The target is ribosome maturation factor RimM from Parasphaerochaeta coccoides.

Target sequence: MDVDRHMFATGMIKTPHGIRGEVKVVLFGDAPEWFKKLKNVELRSPDGKAIRTCKVETCRMTSRMLIVKFQEFDTPETARSVSGWEVWIPREKAAPLEKGEYYLSDLMGCNLTVDGQAVAHVVGFVDTVHPILLEVVASVDGRTYYVPFSAHFTGDVDVTGKTIVLTAPWVLA

Starting minibinder: MKLLFKFYRIIFLKGDRDEKDDIKLIEKIIEDLRERLKKLEDDDDAEKIRKAIKQLERLLKRIEEHQNDDPDTIKRD

Co-folded model of the target and the binder:
């Protein structure tokens, strides 16, 4: 049985703020107003060994950071205990995207398909250029290829089904 | 710097492009990657970019060889 809950990190806890258990949080994305709507989140340790479900009690924005109070933390000691931890949410609670927008985490692990058959899968990205490059591993030879993420090389993306149509299969040669 | 499962938004630009647009797109990506490479230390990020450039250059060569071998590519409007 393979039951995956699709989760991804939306921010990182930095340092304690004040004496009542607040923490500073840096968002990985650019959606602070969406973060304010979150209630239940997972806090995950940097090594991935500890996971805590926490409730956001209050959240306010400063210049470049959020100040967040989780119900579970009432002291600077407990706030410090989660410094460096990440805030994870279910994908379905992420800010909605417009047509043609994607989260990188949604593309990670997607199968590139030709005529419905998986021929490669996404293992990373080169995101310093536009369009970005998908870093993929081809099924036939196990080698790494770079595929521009554009309509000339890729087609439909099914985020739920974890597939990306590859319209230019010759890039894998 | 871990980008896995990060909350990044990217824009996929949908549009019809012909094969000349593909060549121009790949050439632009290579140029941008080379500029990026000049500013990096010789580390794992630089190695990834060099591999990407090398593969994109091979891709360009295959596209250009295909066009040169196609009789229709020598006709003019």
């Amino acid at each position: 049985m393979d039951v995956d809950r699709h989760m991804f990190a939306t921010g990182m806890i930095k340092t304690p703020h004040g004496i009542r258990g607040e923490v500073k949080v840096v968002l990985f994305g650019d959606a602070p107003e969406w973060f304010k709507k979150l209630k239940n989140v997972e806090l995950r340790s940097p090594d991935g060994k500890a996971i805590r479900t926490c409730k956001v009690e209050t959240c306010r924005m400063t210049s470049r950071m959020l100040i967040v109070k989780f119900q579970e933390f009432d002291t600077p000691e407990t706030a410090r205990s989660v410094s460096g931890w990440e805030v994870w949410i279910p994908r379905e609670k992420a800010a909605p995207l417009e047509k043609g927008e994607y989260y990188l985490s949604d593309l990670m692990g997607c199968n590139l398909t030709v005529d419905g058959q998986a021929v490669a899968h996404v293992v990373g990205f080169v995101d310093t250029v536009h369009p970005i490059l998908l870093e993929v591993v081809a099924s036939v030879d196990g080698r790494t290829y770079y595929v521009p993420f554009s309509a000339h090389f890729t087609g439909d993306v099914d985020v739920t089904g974890k597939t990306i149509v590859l319209t230019a299969p010759w890039v894998l040669a | 710097m871990k980008l896995l499962f990060k909350f990044y938004r990217i824009i996929f630009l949908k549009g019809d492009r012909d094969e000349k647009d593909d060549i121009k797109l790949i050439e632009k990506i290579i140029e941008d990657l080379r500029e990026r490479l000049k500013k990096l230390e010789d580390d794992d990020d630089a190695e990834k970019i060099r591999k990407a450039i090398k593969q994109l250059e091979r891709l360009l060569k295959r596209i250009e060889e295909h066009q040169n071998d196609d009789p229709d590519t020598i006709k003019r409007d």

Nothing here was measured in the lab; all structures and effects on binding are computational predictions.

In the first round, K2->V is predicted to leave binding unchanged. Neither lysine nor valine makes steady contact with the target from this N-terminal loop, so the lost charge has no evident partner. The starting sequence remains the working design.

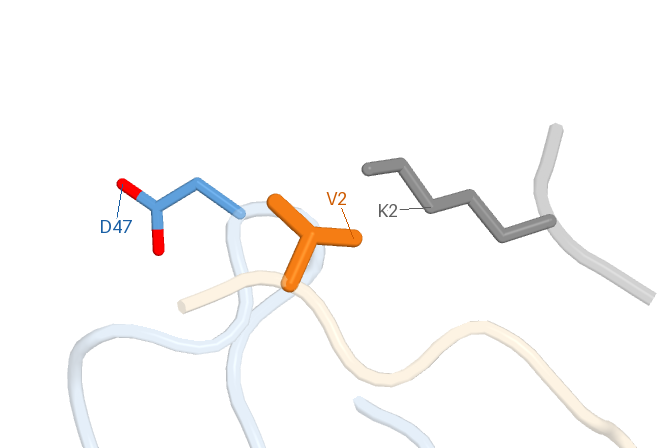
K2->V near target D47, with the old side chain in gray, the new one in orange and the target in blue. Throughout, dashed lines are the polar contacts of just the one model drawn; the text goes by what most predictions agree on, which may be fewer bonds.

With L25->W, the binder is predicted to hold the target less firmly. The leucine, in the binder's first helix, rests against target P131. Tryptophan keeps that contact and adds target H152, but the pose shifts. Binder F12 and H66 find new contacts, while binder R62 loses its hydrogen bond to the backbone of target W170. The indole may be too bulky to fit without moving the binder, and the leucine stays.

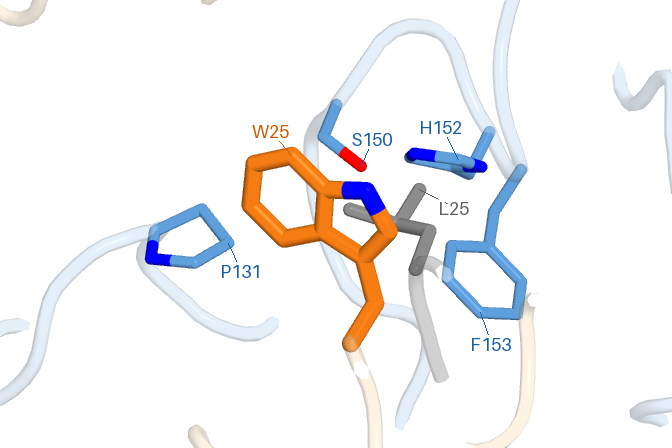
L25->W with target P131, S150, H152 and F153.

Checked in silico, K48->N with Q55->W looks like a downgrade. Both sit in the binder's second helix. K48 forms a salt bridge with target E135, hydrogen-bonds to the backbone of target F125 and lies against target Y146; the shorter, neutral asparagine only grazes Y146. Tryptophan at 55 still packs against target Y145 and Y146, but lacks the glutamine's hydrogen bonds to the backbone of target T144 and Y146. Lost polar contacts are a plausible cause, though I cannot divide the blame. Both mutations are dropped.

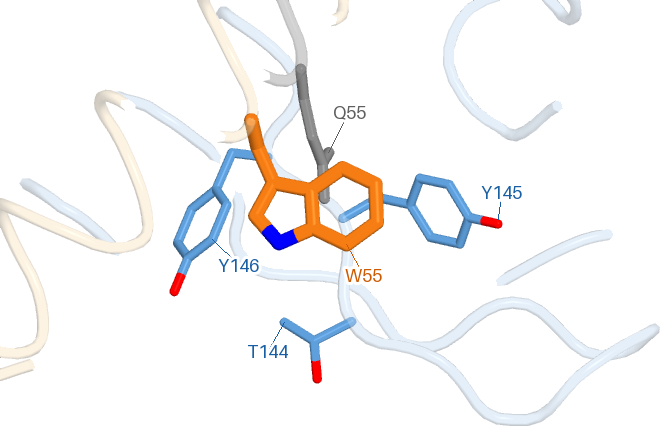
Q55->W with target T144, Y145 and Y146.

Should F5->Y and G15->S be adopted, the target is expected to be held equally tightly. Both are loop positions. Binder F5 leans on target F8, whereas the more polar tyrosine just brushes target A9. Glycine and serine at 15 are both marginal to target A151. The ring contact seems to matter little in this pose, and the pair is not kept.

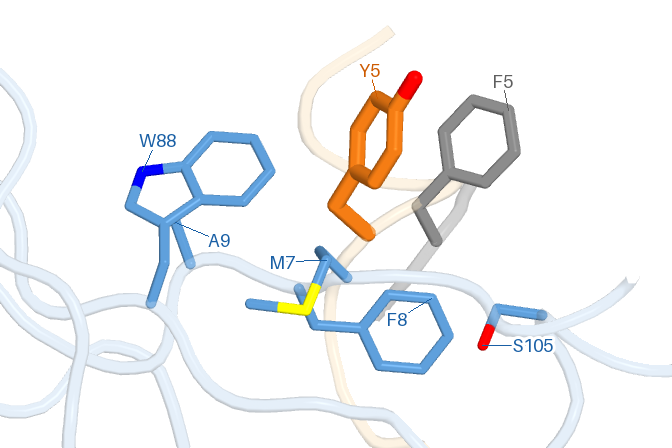
F5->Y with target M7, F8, A9, W88 and S105.

The next round evaluates D16->Q, and this binder is predicted to bind as strongly as the working design. Neither the acid nor the amide engages the target steadily from this loop. Binder K51 settles against target Y146 without apparent benefit, so D16 remains.

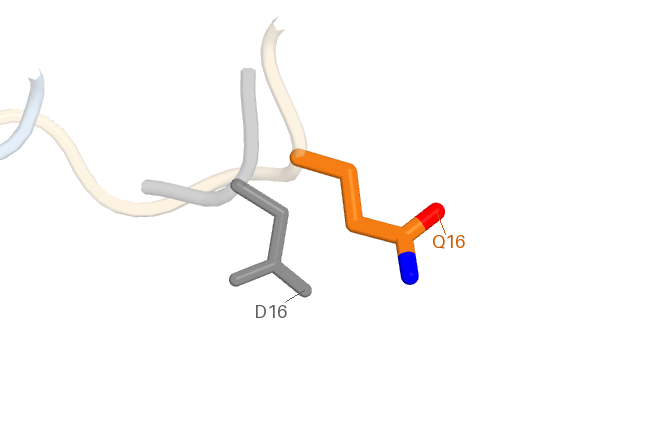
D16->Q, with no target residue near enough to draw.

In our computational screen, A52->P is predicted to leave binding unchanged. Proline packs against target Y146 as alanine does, although it usually strains a helix like this one. Binder I29 gains target V129, while binder K48 loses its bonds to target F125 and E135. Either these changes offset each other or the lysine's bonds are dispensable on their own. The alanine is retained.

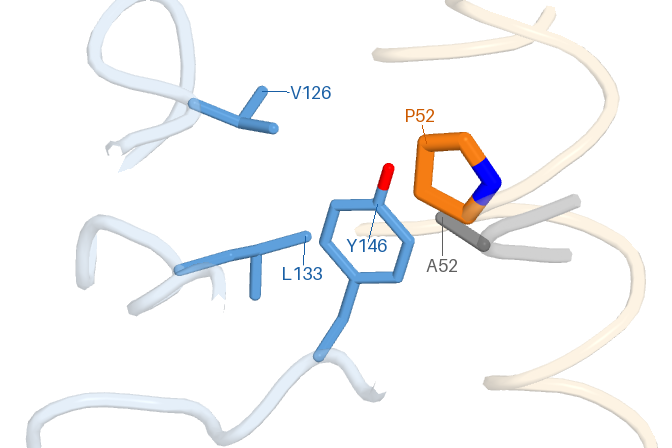
A52->P with target V126, L133 and Y146.

With M1->S, the modelled binder holds the target more firmly. Neither residue makes steady contact from the N-terminus, so the contacts do not explain the gain. S1 enters the working design.

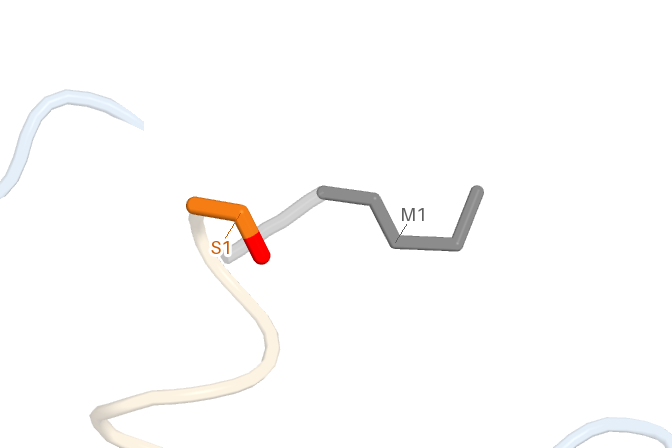
M1->S, with no target residue near enough to draw.

Checked computationally, R36->M with D77->Q looks like a step down. Methionine in the first helix packs against target T128 as the arginine does, and position 77, at the C-terminus, has no steady contact either way. Elsewhere, binder D22 loses its packing against target H152. Each mutation removes a charge, but the contacts offer no clear cause, and neither is carried forward.

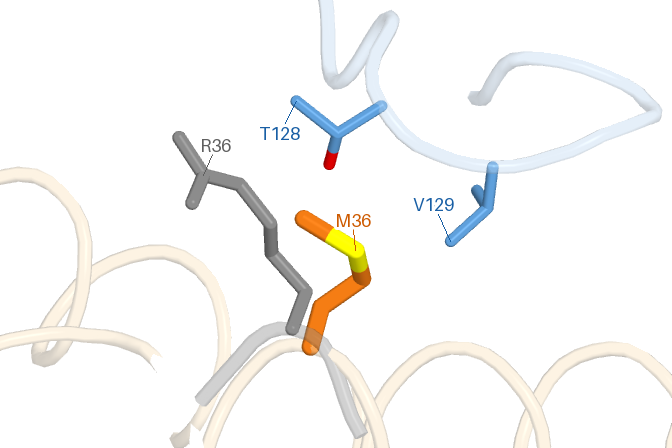
R36->M with target T128 and V129.

Should I11->K be adopted, the predicted hold on the target stays the same. The isoleucine, in the binder's strand, skims target G100 and E101. Lysine packs against E101, but no salt bridge appears despite the opposite charges. I11 stays.

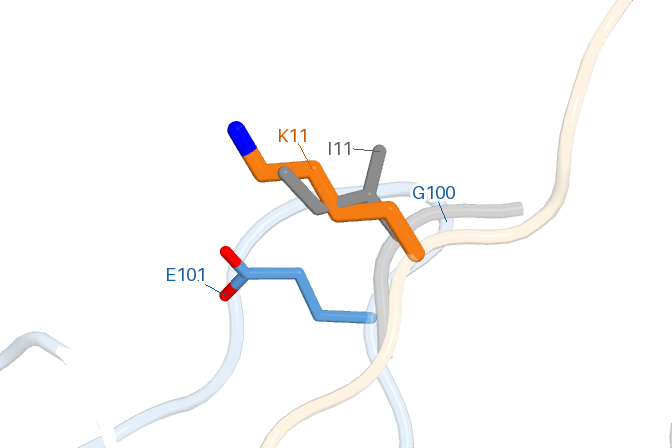
I11->K with target G100 and E101.

Evaluated next, K51->R is predicted to match the working design in binding strength. Both long, positive side chains reach from the second helix only to the edge of target Y146, which probably leaves little to distinguish them. The lysine is kept.

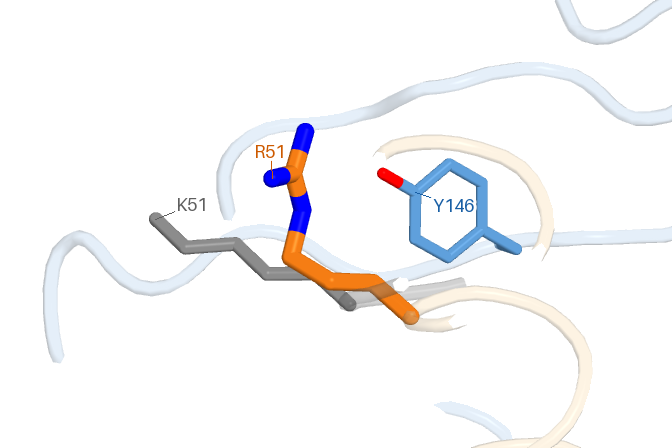
K51->R with target Y146.

Our screen predicts no change in binding for R9->M with D32->A. Binder R9, in a loop, packs against target E101 and forms a salt bridge with it; methionine gives that up and lightly touches target Y102 and Y103. In the first helix, alanine at 32 meets target V129 just as aspartate does. The salt bridge therefore seems expendable, but the working design is unchanged.

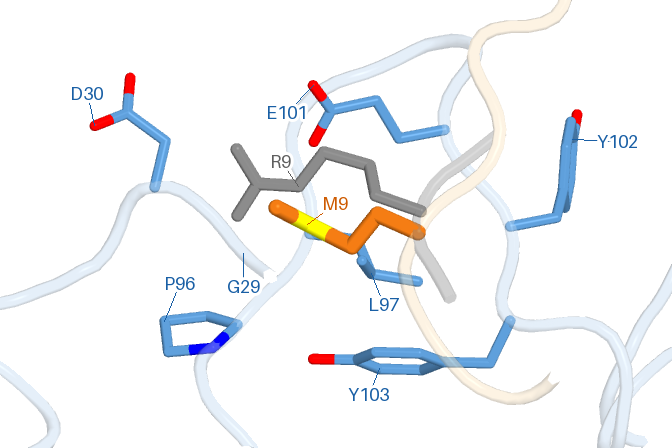
R9->M with target residues including E101, Y102 and Y103.

With I10->F and F12->N, the binder is predicted to hold the target just as firmly. Binder I10 packs against target F149. Phenylalanine at this loop position also reaches target Y102, S150 and A151, and its backbone hydrogen-bonds to that of target G100. In the strand, binder F12 covers target S150 and A151, while asparagine hardly reaches A151. One ring seems to take over from the other, and the pair is left behind.

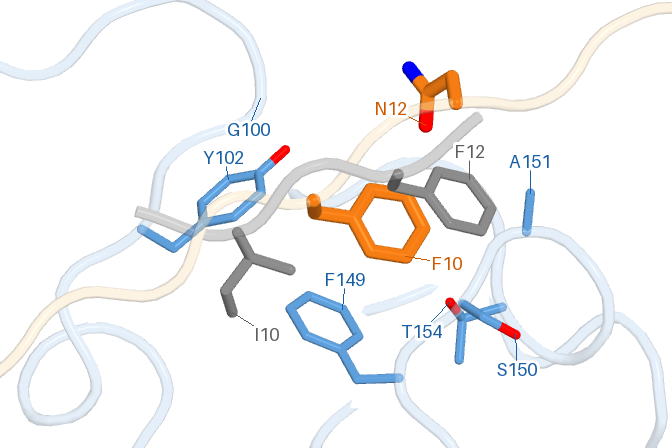
I10->F and F12->N with target G100, Y102, F149, S150, A151 and T154.

Checked in silico, R9->S with F12->V looks like an upgrade. The pose shifts, and both positions change partners. Serine leaves the arginine's salt bridge with target E101 and tucks against target F8, T10 and Y103. It hydrogen-bonds to target T10 and makes backbone bonds with target A9 and G29. Valine leaves target S150 and A151 for a hydrophobic patch of target Y102, L104, I132 and F149, and pairs its backbone with Y102.

The neighbours follow: binder I10 pairs its backbone with target L104, binder I11 meets target L97, and binder F5 meets target M108. Binder R62 loses a hydrogen bond to the backbone of target A173. My reading is that the smaller side chains let this segment lie along the target as a strand, a shape that β-branched valine favors. Methionine at 9 and asparagine at 12 brought no gain in their earlier combinations, so simply removing the original residues may not suffice. Neither mutation is tested alone, and both join the working design.

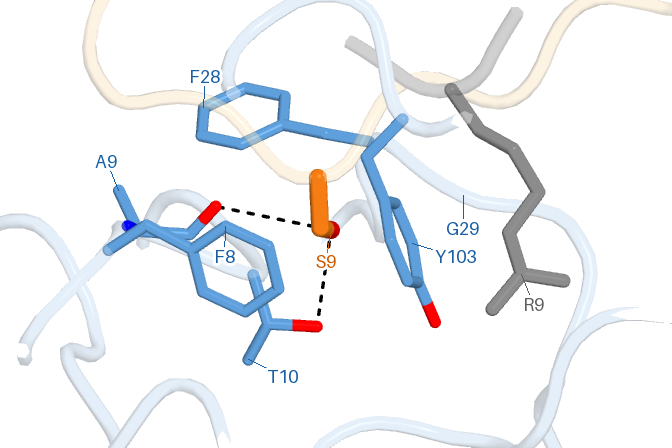
R9->S with target F8, A9, T10, F28, G29 and Y103.

Should E64->K be adopted, the target is predicted to be held no more or less tightly. The charge reverses at a position in the second helix that has no steady target contact in either form. E64 remains.

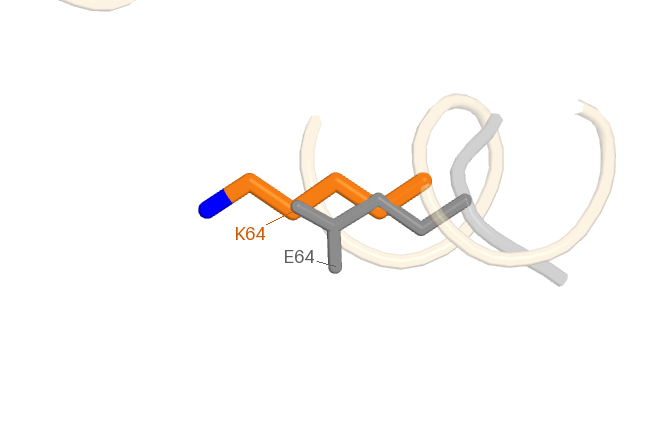
E64->K, with no target residue near enough to draw.

Evaluated together, I29->Y and A52->F give a binder predicted to bind more weakly than the working design. From the first helix, I29 sits against the nonpolar target residues P131, L133 and P148. Tyrosine abandons them for target V126 and V129 and a hydrogen bond to target T128. Phenylalanine at 52 keeps the alanine's contact with target Y146 and also reaches V126. Binder L25 loses target P131 and H152, and binder R17 loses H152 too. New contacts from binder F5, D22 and M-free position 59 evidently do not compensate. The two rings may crowd the helices out of their seat, though either could be responsible, and both are rejected.

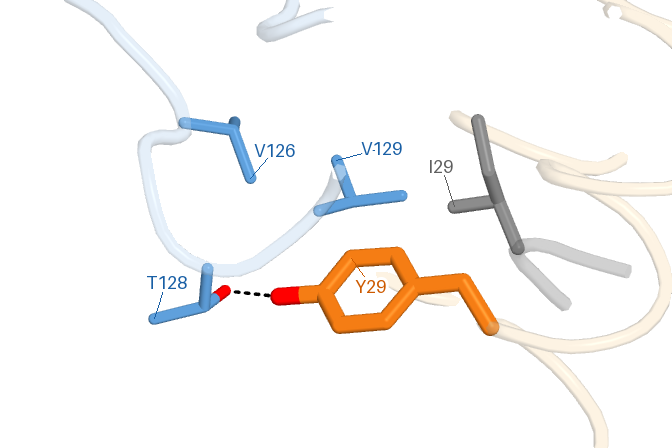
I29->Y with target V126, T128 and V129.

In the computational screen, L3->T is predicted to have no effect on binding. Neither the greasy nor the polar side chain makes steady contact from the N-terminal loop, and L3 stays.

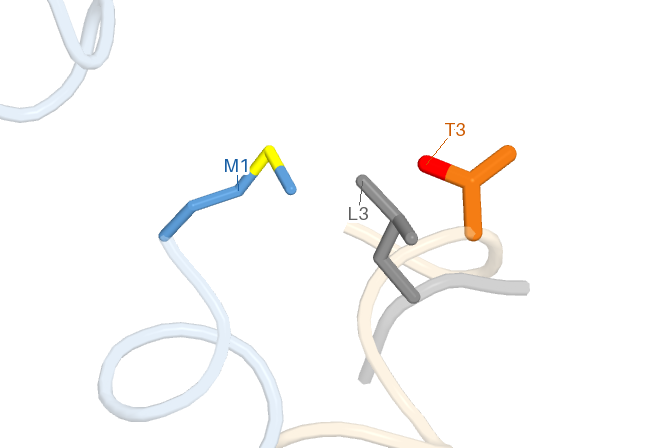
L3->T near target M1.

With L59->M, the binder is predicted to grip the target more firmly. Leucine in the second helix packs against target W170 and V171; methionine keeps both and extends to target F153. Its longer, flexible side chain probably fills this hydrophobic site better, and sulfur sits well against aromatic rings. The backbone of binder G15 also gains a hydrogen bond to target S150. M59 is carried forward.

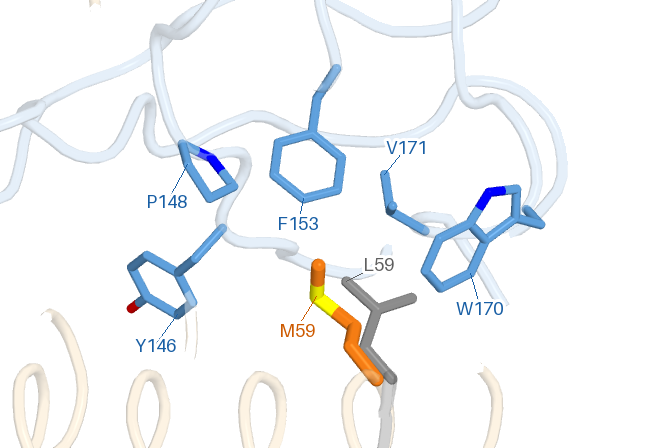
L59->M with target Y146, P148, F153, W170 and V171.

Checked in silico, F7->R looks like a wash. In this loop, arginine preserves the phenylalanine's backbone pairing with target A9 and its packing against target W88. It adds a salt bridge to target E86, and binder F5 picks up target G124. The new ion pair may only repay the cost of losing the aromatic ring, and F7 is kept.

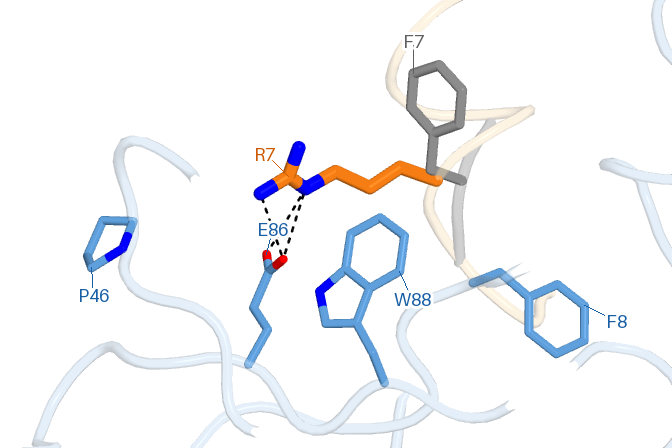
F7->R with target F8, P46, E86 and W88.

The best design overall carries M1->S, R9->S, F12->V and L59->M. It is predicted to bind far better than the starting design, and its interface is modelled with confidence.

Final sequence: SKLLFKFYSIIVLKGDRDEKDDIKLIEKIIEDLRERLKKLEDDDDAEKIRKAIKQLERMLKRIEEHQNDDPDTIKRD

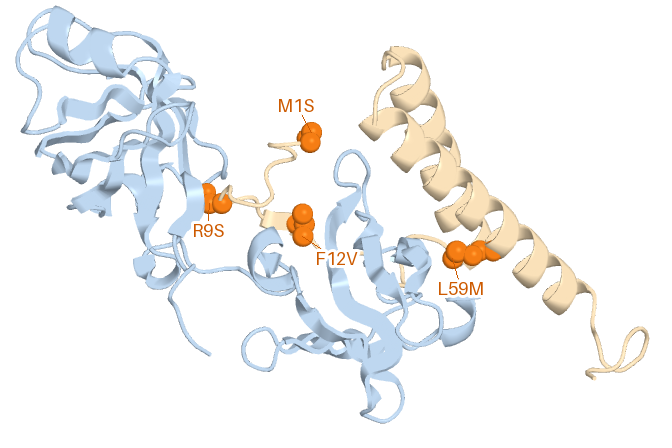
The final complex, with the target in pale blue, the binder in pale orange and the side chains that differ from the start as orange spheres.

The predictions favor a binder that runs an extended segment along the target, with binder positions 7 and 9 pairing backbones with target A9, and positions 10, 12 and 14 with target L104, Y102 and G100. They favor a small polar residue at 9, beside target T10, together with a compact hydrophobic one at 12, against target L104, I132 and F149.

On the binder's helices, they favor aliphatic side chains: L25 and I29 around target P131, a small residue at 52 against target Y146, and flexible M59 among target F153, W170 and V171. Binder K48 and Q55 are best kept for their polar contacts with target E135 and the backbone at F125 and Y146, and R36 and D77 are safer left as they are, though these were changed only in pairs. The main thing to avoid is aromatic bulk on the helical face, since every variant placing a ring at 25, 29, 52 or 55 is predicted to bind more weakly. Adding a positive residue at 7 or 11, near the target's glutamates, brings no predicted gain, and changes away from the interface mostly do little, apart from the unexplained benefit of serine at position 1.